Client: The target is a DUF1871 domain-containing protein from Bacteroidota: MTFSEKKIYDAIDLILWEDWDPIGINDNENIRDEYQGYTPLIFRLKMQGADEVKISKYLFELAWENMGMTSDMEHCRFVAHKIFEI

My starting antibody Fv is: VH: QVQLVQSGAEVKKPGSSVKVSCKASGGSLTGGLTHWVRQAPGQGLEYLGYISIDYGIPNYNEKFKGRVTITADKSTSTAYMELSSLRSEDTAVYYCARLTFIDGEDPFDYWGQGTMVTVSS VL: DVVMTQSPLSLPVTLGQPASISCRSSQSVEEDDYFPSFYWFQQRPGQSPRRLIYKISNRDSGVPDRFSGSGSGTDFTLKISRVEAEDVGVYYCMQRDGDSLTFGQGTKLEIK

Backbone model:
Amino acid sequence: MTFSEKKIYDAIDLILWEDWDPIGINDNENIRDEYQGYTPLIFRLKMQGADEVKISKYLFELAWENMGMTSDMEHCRFVAHKIFEI
Amino acid sequence: QVQLVQSGAEVKKPGSSVKVSCKASGGSLTGGLTHWVRQAPGQGLEYLGYISIDYGIPNYNEKFKGRVTITADKSTSTAYMELSSLRSEDTAVYYCARLTFIDGEDPFDYWGQGTMVTVSS
Amino acid sequence: DVVMTQSPLSLPVTLGQPASISCRSSQSVEEDDYFPSFYWFQQRPGQSPRRLIYKISNRDSGVPDRFSGSGSGTDFTLKISRVEAEDVGVYYCMQRDGDSLTFGQGTKLEIK
Repeated sequence: MTFSEKKIYDAIDLILWEDWDPIGINDNENIRDEYQGYTPLIFRLKMQGADEVKISKYLFELAWENMGMTSDMEHCRFVAHKIFEI
Repeated sequence: QVQLVQSGAEVKKPGSSVKVSCKASGGSLTGGLTHWVRQAPGQGLEYLGYISIDYGIPNYNEKFKGRVTITADKSTSTAYMELSSLRSEDTAVYYCARLTFIDGEDPFDYWGQGTMVTVSS
Repeated sequence: DVVMTQSPLSLPVTLGQPASISCRSSQSVEEDDYFPSFYWFQQRPGQSPRRLIYKISNRDSGVPDRFSGSGSGTDFTLKISRVEAEDVGVYYCMQRDGDSLTFGQGTKLEIK
């Protein structure tokens, strides 16, 4: 992983914690790693040139499949926009 | 190796409720959803809903109009499905399942053995 | 709102002969590389269902090569190239759309 790629990876990791947070736990630093398992997939999407629509879909699907959360697509698009703009 | 073990068969009267348990044992369970599906005699599969055992968040098929309640006990890796106001057409085998809908590295497809619920007047 | 329609509903087959099961969805399947939407399940007599095929054509682990899936849009097919006695059972297509799962009505495969 290059230095530039690591910066993108770390930015995605932070966005998933700060902005995505589908179960609403980002006020508890003791479980900061809760979403880190999803970062590699979202990073791969970003590196493959995925658009905001695809990124937002994956955020919805990941929250549903792994956490049972039926996310607001407007929120998913907001988070996806931030990831797309990195 | 993960196994899903369900509670035993039940015979119920119309208007009563039934609560079926589904316990995961063996191996490590990480993430994912526990799904509930039923099958009336000679009929196809019908989806009821799901729960995240880890987070305790359920979702239901609207068809059951609030008659289904799905809960979980994370400490025992157990999910529960309760169906209230039972009718004769609720006679079915009820299954729990741990399914993955991700094309991923470790897909798993585990089904409980089924629980026969008979509603007879 | 999705309706999955299978045909035939009953499929008697001679051992060693091919079998073909059709499934039509009222909603077009939009497959994604990572989050599959279209599946086939198998339920042998007296057993729980098991996932057979995911993402239209991908066999699950332990599923024999004689099973193949195909299709696109609203029309899908499960084929068994040479039916064996252990293939007796009911086959279901299933479509997932977000948190919504819909099964077809099933096709019962029997040996003549």

Where does it sit?

Consultant: Mainly on the target's helix around Tyr58, Glu61, Trp64 and Glu65, and the following loop, Gly68 to Thr70. All structures here are computer models, and the binding effects are predicted from them, not measured. HC and LC mark heavy- and light-chain residues, numbered sequentially along each chain; unmarked residues are the target's.

Client: What about HC S52G + LC G98D? HC Ser52 grazes Asn66, Met67 and Gly68, and LC Gly98 grazes Phe60, Glu61 and Trp64.

Consultant: This candidate ranks far worse than the start. It has no reliable pose, so contacts cannot explain the loss.

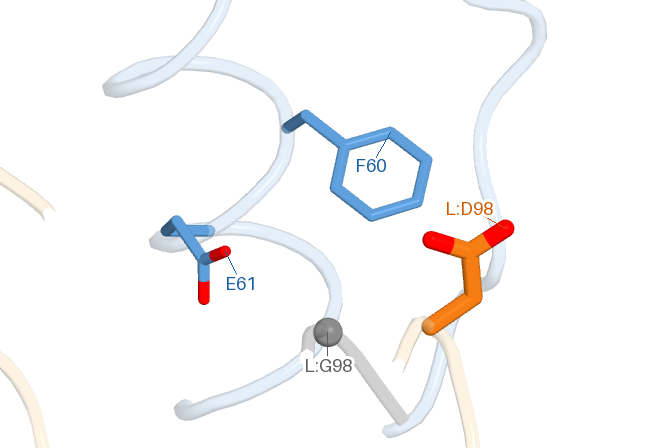
LC G98D beside Phe60 and Glu61, with the old side chain gray, the new one orange and target residues blue. These views use one predicted model apiece and draw its polar contacts as dashes; the discussion ignores those that don't recur across predictions.

Client: And HC L99F? That leucine only brushes Glu65.

Consultant: Predicted binding is reduced. The placement is uncertain, though a rigid ring may fit poorly in this part of CDR-H3.

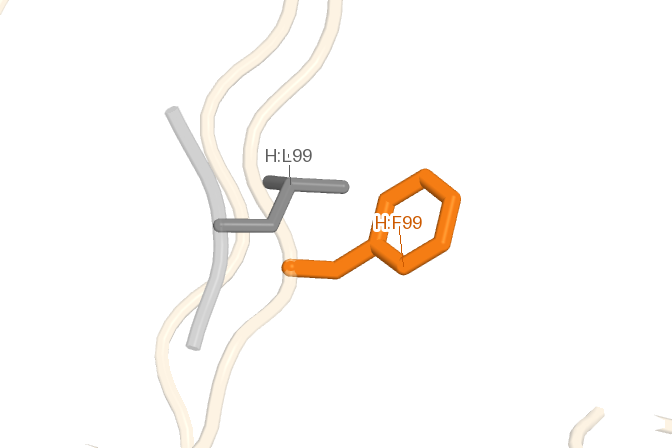
The HC L99F substitution.

Client: Take HC Y55M + LC Y34V. HC Tyr55 lies against Ile23, Glu34 and Met67 and hydrogen-bonds to Glu34; LC Tyr34 rests on Leu41 and Tyr58.

Consultant: It comes out far behind in the prediction, without a convincing pose. Methionine lacks the hydroxyl for that hydrogen bond, but either substitution could be responsible.

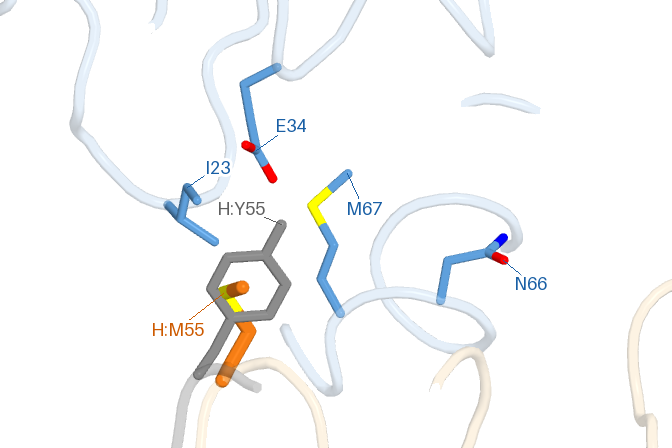
HC Y55M among Ile23, Glu34, Asn66 and Met67.

Client: What about LC Y34G alone, replacing that same ring on Leu41 and Tyr58?

Consultant: The modelled interaction gets stronger, and this becomes the current lead. The glycine merely skims Lys54, and HC Phe101 stops packing against Glu65, so contacts don't explain the gain. Perhaps glycine lets CDR-L1 settle differently.

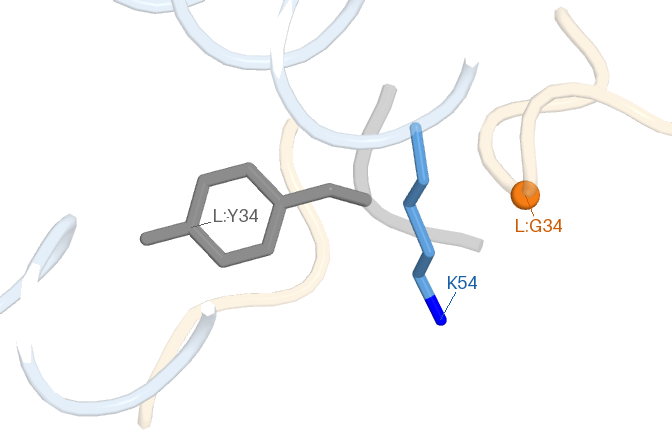
LC Y34G near Lys54, with the old binder laid onto the new pose.

Client: Consider LC F35Y + LC R96S. LC Phe35 now sits against Lys57 and Tyr58, while LC Arg96 forms a salt bridge with Glu61 and leans on Trp64.

Consultant: That is a far poorer predicted binder than the current lead. No dependable pose emerges. Serine cannot keep the salt bridge, a plausible cost, though the added tyrosine hydroxyl may also matter.

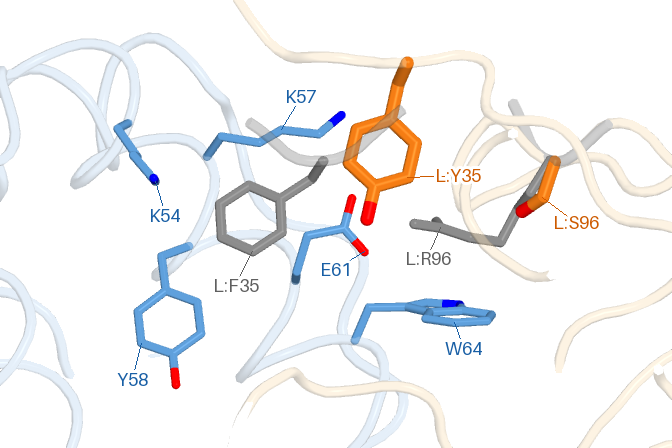
LC F35Y + LC R96S laid onto the earlier pose, with Lys54, Lys57, Tyr58, Glu61 and Trp64.

Client: And HC L33F + HC Y50S? HC Leu33 contacts Trp64 and Glu65. HC Tyr50 packs against Trp64 and Gly68, hydrogen-bonding to the former and to the latter's backbone.

Consultant: Predicted binding is greatly reduced, and the model cannot place the antibody with confidence. Serine probably cannot span the tyrosine's contacts, and phenylalanine may crowd the site; their effects aren't separated.

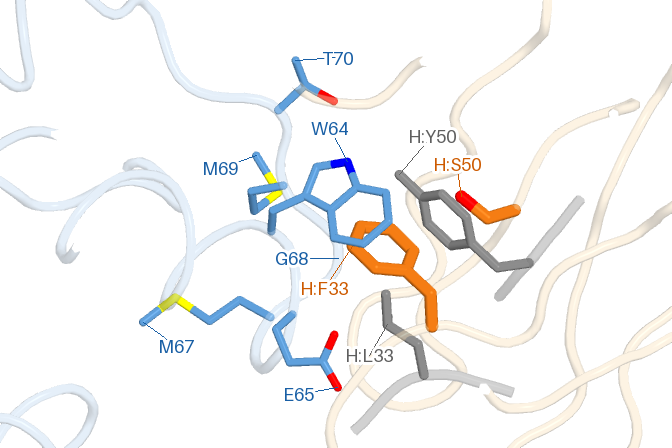
HC L33F + HC Y50S facing Trp64, Glu65 and Met67 through Thr70.

Client: How about HC T100E + LC D99E? HC Thr100 lightly touches Glu65, and LC Asp99 hydrogen-bonds to Thr70.

Consultant: The pair ranks worse. HC Glu100 puts a negative charge near Glu65, while LC Glu99 meets Thr70 without the hydrogen bond. Repulsion, the missing bond or both could account for it.

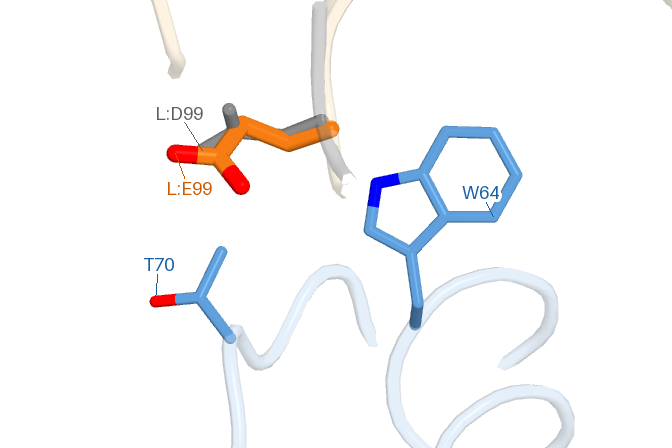
LC D99E beside Trp64 and Thr70.

Client: What of HC L33N + HC S52N? The leucine rests on Trp64 and Glu65, and the serine grazes Asn66 through Gly68.

Consultant: This candidate comes out ahead in the prediction and becomes the current lead, keeping LC Y34G. HC Asn33 hydrogen-bonds to the Trp64 backbone; HC Asn52 bonds to the Asn66 backbone and packs against Met67. Short amides seem to suit the helix end, where backbone groups often lack partners, although neither substitution earns the credit alone.

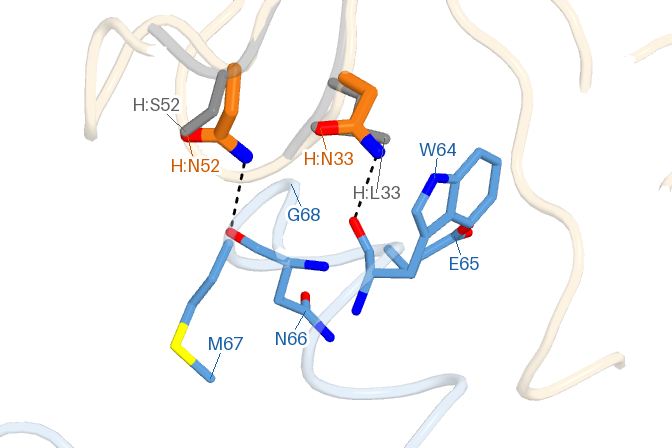
HC L33N + HC S52N along Trp64 through Gly68.

Client: And LC S37E? That serine has no lasting target contact.

Consultant: The modelled interaction gets weaker. The glutamate lands near Glu61, so like charges may repel, though extra bulk could itself be a problem.

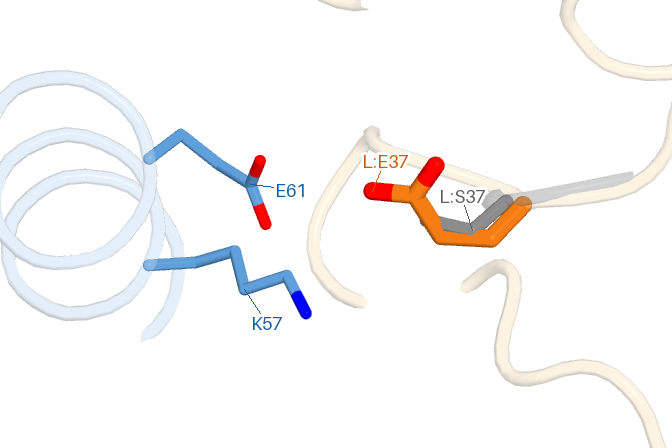
LC S37E near Lys57 and Glu61.

Client: What does HC G104L do? The glycine makes no consistent contact either.

Consultant: Predicted binding is essentially unchanged, so the current lead stays. The leucine reaches Leu41 and Tyr58, and LC Asp99 and LC Leu101 gain packing against Trp64. The extra contact brings no evident benefit.

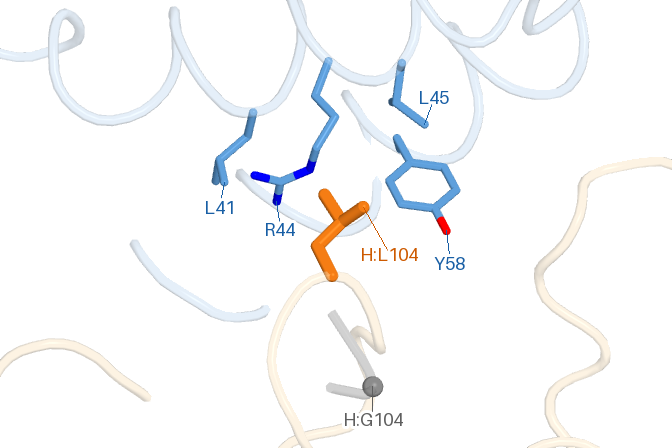
HC G104L with Leu41, Arg44, Leu45 and Tyr58, the old binder laid onto the new pose.

Client: Take HC G32N + HC I57T. HC Gly32 brushes Glu65, and HC Ile57 currently has no stable target partner.

Consultant: Predicted binding is improved, and both substitutions join the current lead. HC Asn32 still only brushes Glu65, while HC Thr57 hydrogen-bonds to the Met67 backbone and lies against Gly68 and Met69. Another backbone bond is a plausible reason, but the threonine's effect isn't isolated.

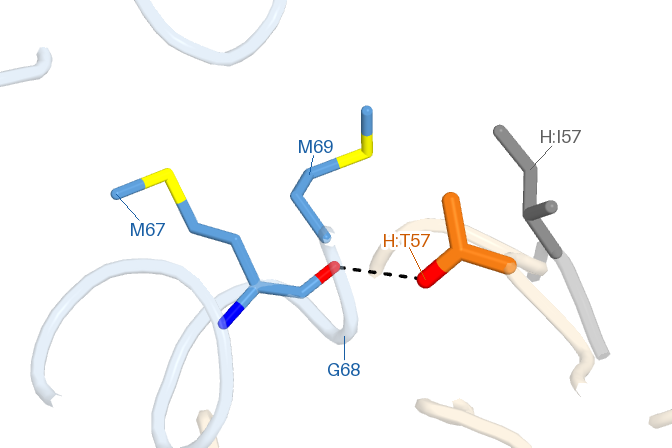
HC I57T beside Met67, Gly68 and Met69.

Client: How about HC D103A + HC G104L? Neither old residue steadily touches the target.

Consultant: It ranks about the same and isn't carried forward. The leucine again meets Leu41 and Tyr58, and the alanine skims Glu65. HC Asn33 adds a hydrogen bond to the Gly68 backbone, and the HC Ile102 backbone adds one to Glu65. These gains don't explain the level result.

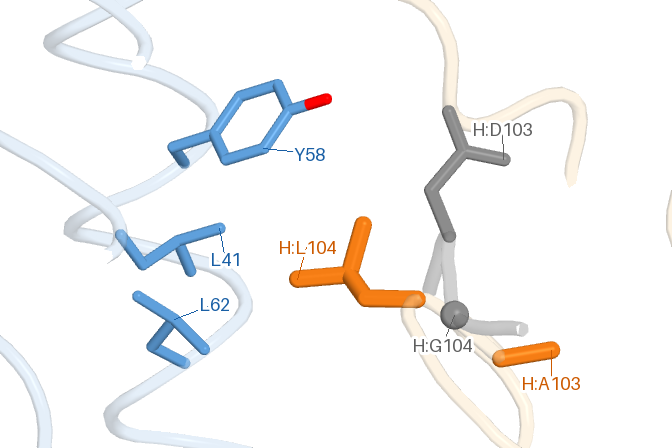
HC D103A + HC G104L with Leu41, Tyr58 and Leu62.

Client: And HC I102G + LC E31D? HC Ile102 nestles against Glu61, Leu62 and Glu65; LC Glu31 has no regular contact.

Consultant: The modelled interaction gets much weaker, with no trustworthy pose. Glycine removes a side chain covering the helix, which may be the cost, though the LC substitution could contribute.

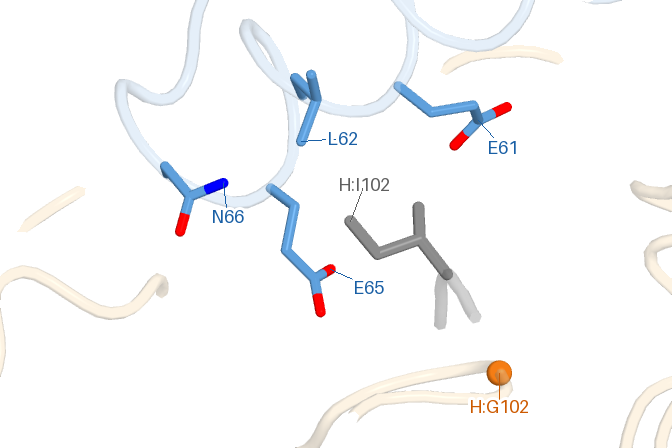
HC I102G laid onto the earlier pose, with Glu61, Leu62, Glu65 and Asn66.

Client: Consider HC Y55T + LC D32T. The tyrosine contacts Ile23 and Met67 and hydrogen-bonds to Glu34; the aspartate grazes Val53 and Lys54.

Consultant: This ranks far worse, and its placement is unresolved. Threonine probably lacks the reach for Glu34. Both candidates replacing HC Tyr55 fall far behind, which suggests it matters, but each carries a second substitution.

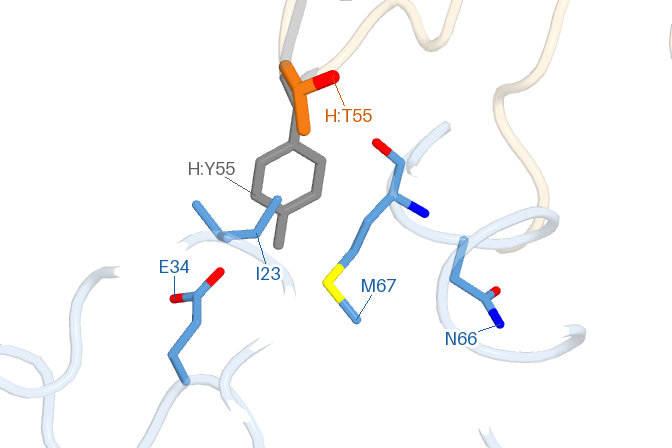
HC Y55T laid onto the earlier pose, with Ile23, Glu34, Asn66 and Met67.

Client: What about LC S37L? The serine still lacks a steady partner.

Consultant: It is a poorer predicted binder. The leucine scarcely reaches Lys57 and Glu61. Some contacts appear elsewhere, including HC Ile102 on Tyr58, but HC Thr57 loses its hold on Met67 through Met69. Since glutamate also ranks worse here, the position probably prefers something small.

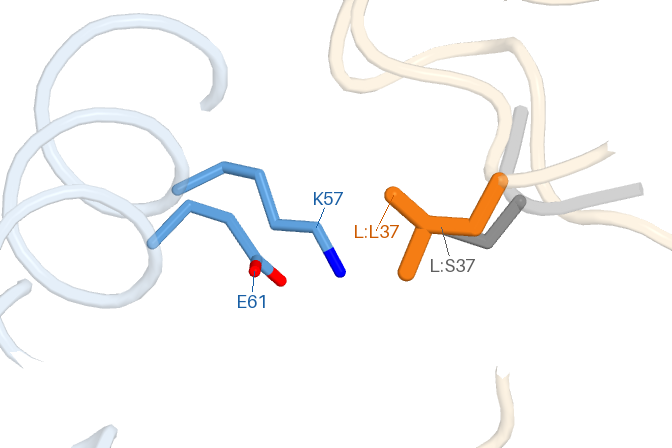
LC S37L near Lys57 and Glu61.

Client: And LC R96F, at the arginine that pairs with Glu61 and leans on Trp64?

Consultant: It comes out far behind in the prediction. The ring packs against Phe60 and Trp64, but the salt bridge is gone, and other contacts shift, with LC Phe35 leaving Tyr58 for Phe60. Aromatic packing apparently cannot replace the charge pair.

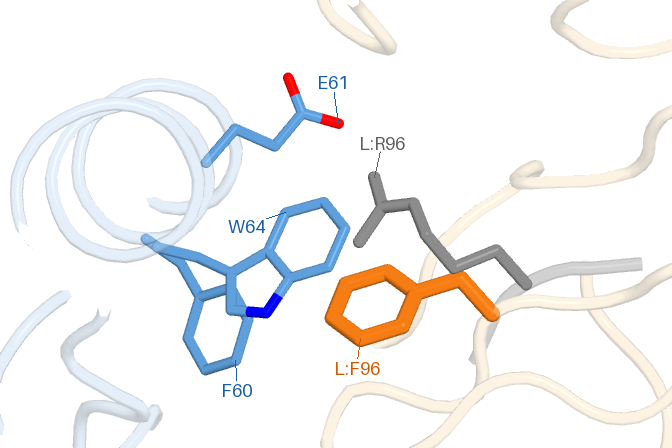
LC R96F beside Phe60, Glu61 and Trp64.

Client: Which design is best overall?

Consultant: The one carrying HC G32N + HC L33N + HC S52N + HC I57T + LC Y34G. It ranks far better than the start, with a moderately confident predicted interface. Its sequence is: VH: QVQLVQSGAEVKKPGSSVKVSCKASGGSLTGNNTHWVRQAPGQGLEYLGYINIDYGTPNYNEKFKGRVTITADKSTSTAYMELSSLRSEDTAVYYCARLTFIDGEDPFDYWGQGTMVTVSS VL: DVVMTQSPLSLPVTLGQPASISCRSSQSVEEDDGFPSFYWFQQRPGQSPRRLIYKISNRDSGVPDRFSGSGSGTDFTLKISRVEAEDVGVYYCMQRDGDSLTFGQGTKLEIK

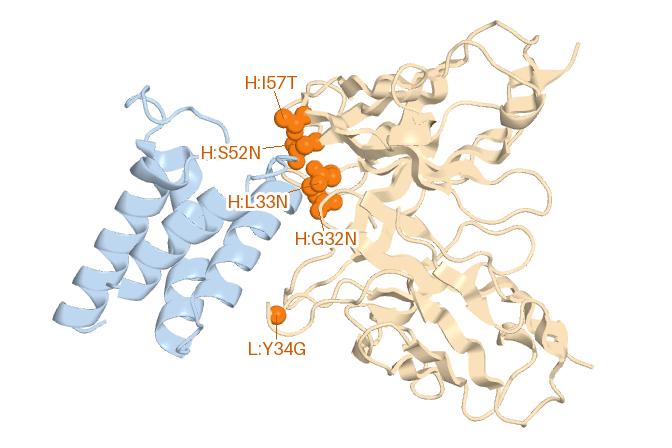
The final complex, with the target pale blue, the binder pale orange and side chains that differ from the start as orange spheres.

Client: So what does this target want from a binder?

Consultant: The predictions favor short polar side chains that hydrogen-bond to the backbone where the target's helix ends: HC Asn33, HC Asn52 and HC Thr57. They keep rings around Trp64, from HC His35, HC Tyr50 and HC Phe101, and hydrophobic cover along the helix from HC Ile102 and LC Phe35. They also favor a positive LC Arg96 opposite Glu61, HC Tyr55 reaching Glu34, and LC Asp99 bonding to Thr70. Of these, only the arginine is supported by a single substitution; the rest are inferred from paired substitutions or modelled contacts.

Glycine is preferred to tyrosine at LC position 34. The predictions argue against acidic side chains close to Glu61 or Glu65, larger residues at LC position 37, and phenylalanine at HC position 99. Extra packing against Leu41 and Tyr58 brings no predicted gain.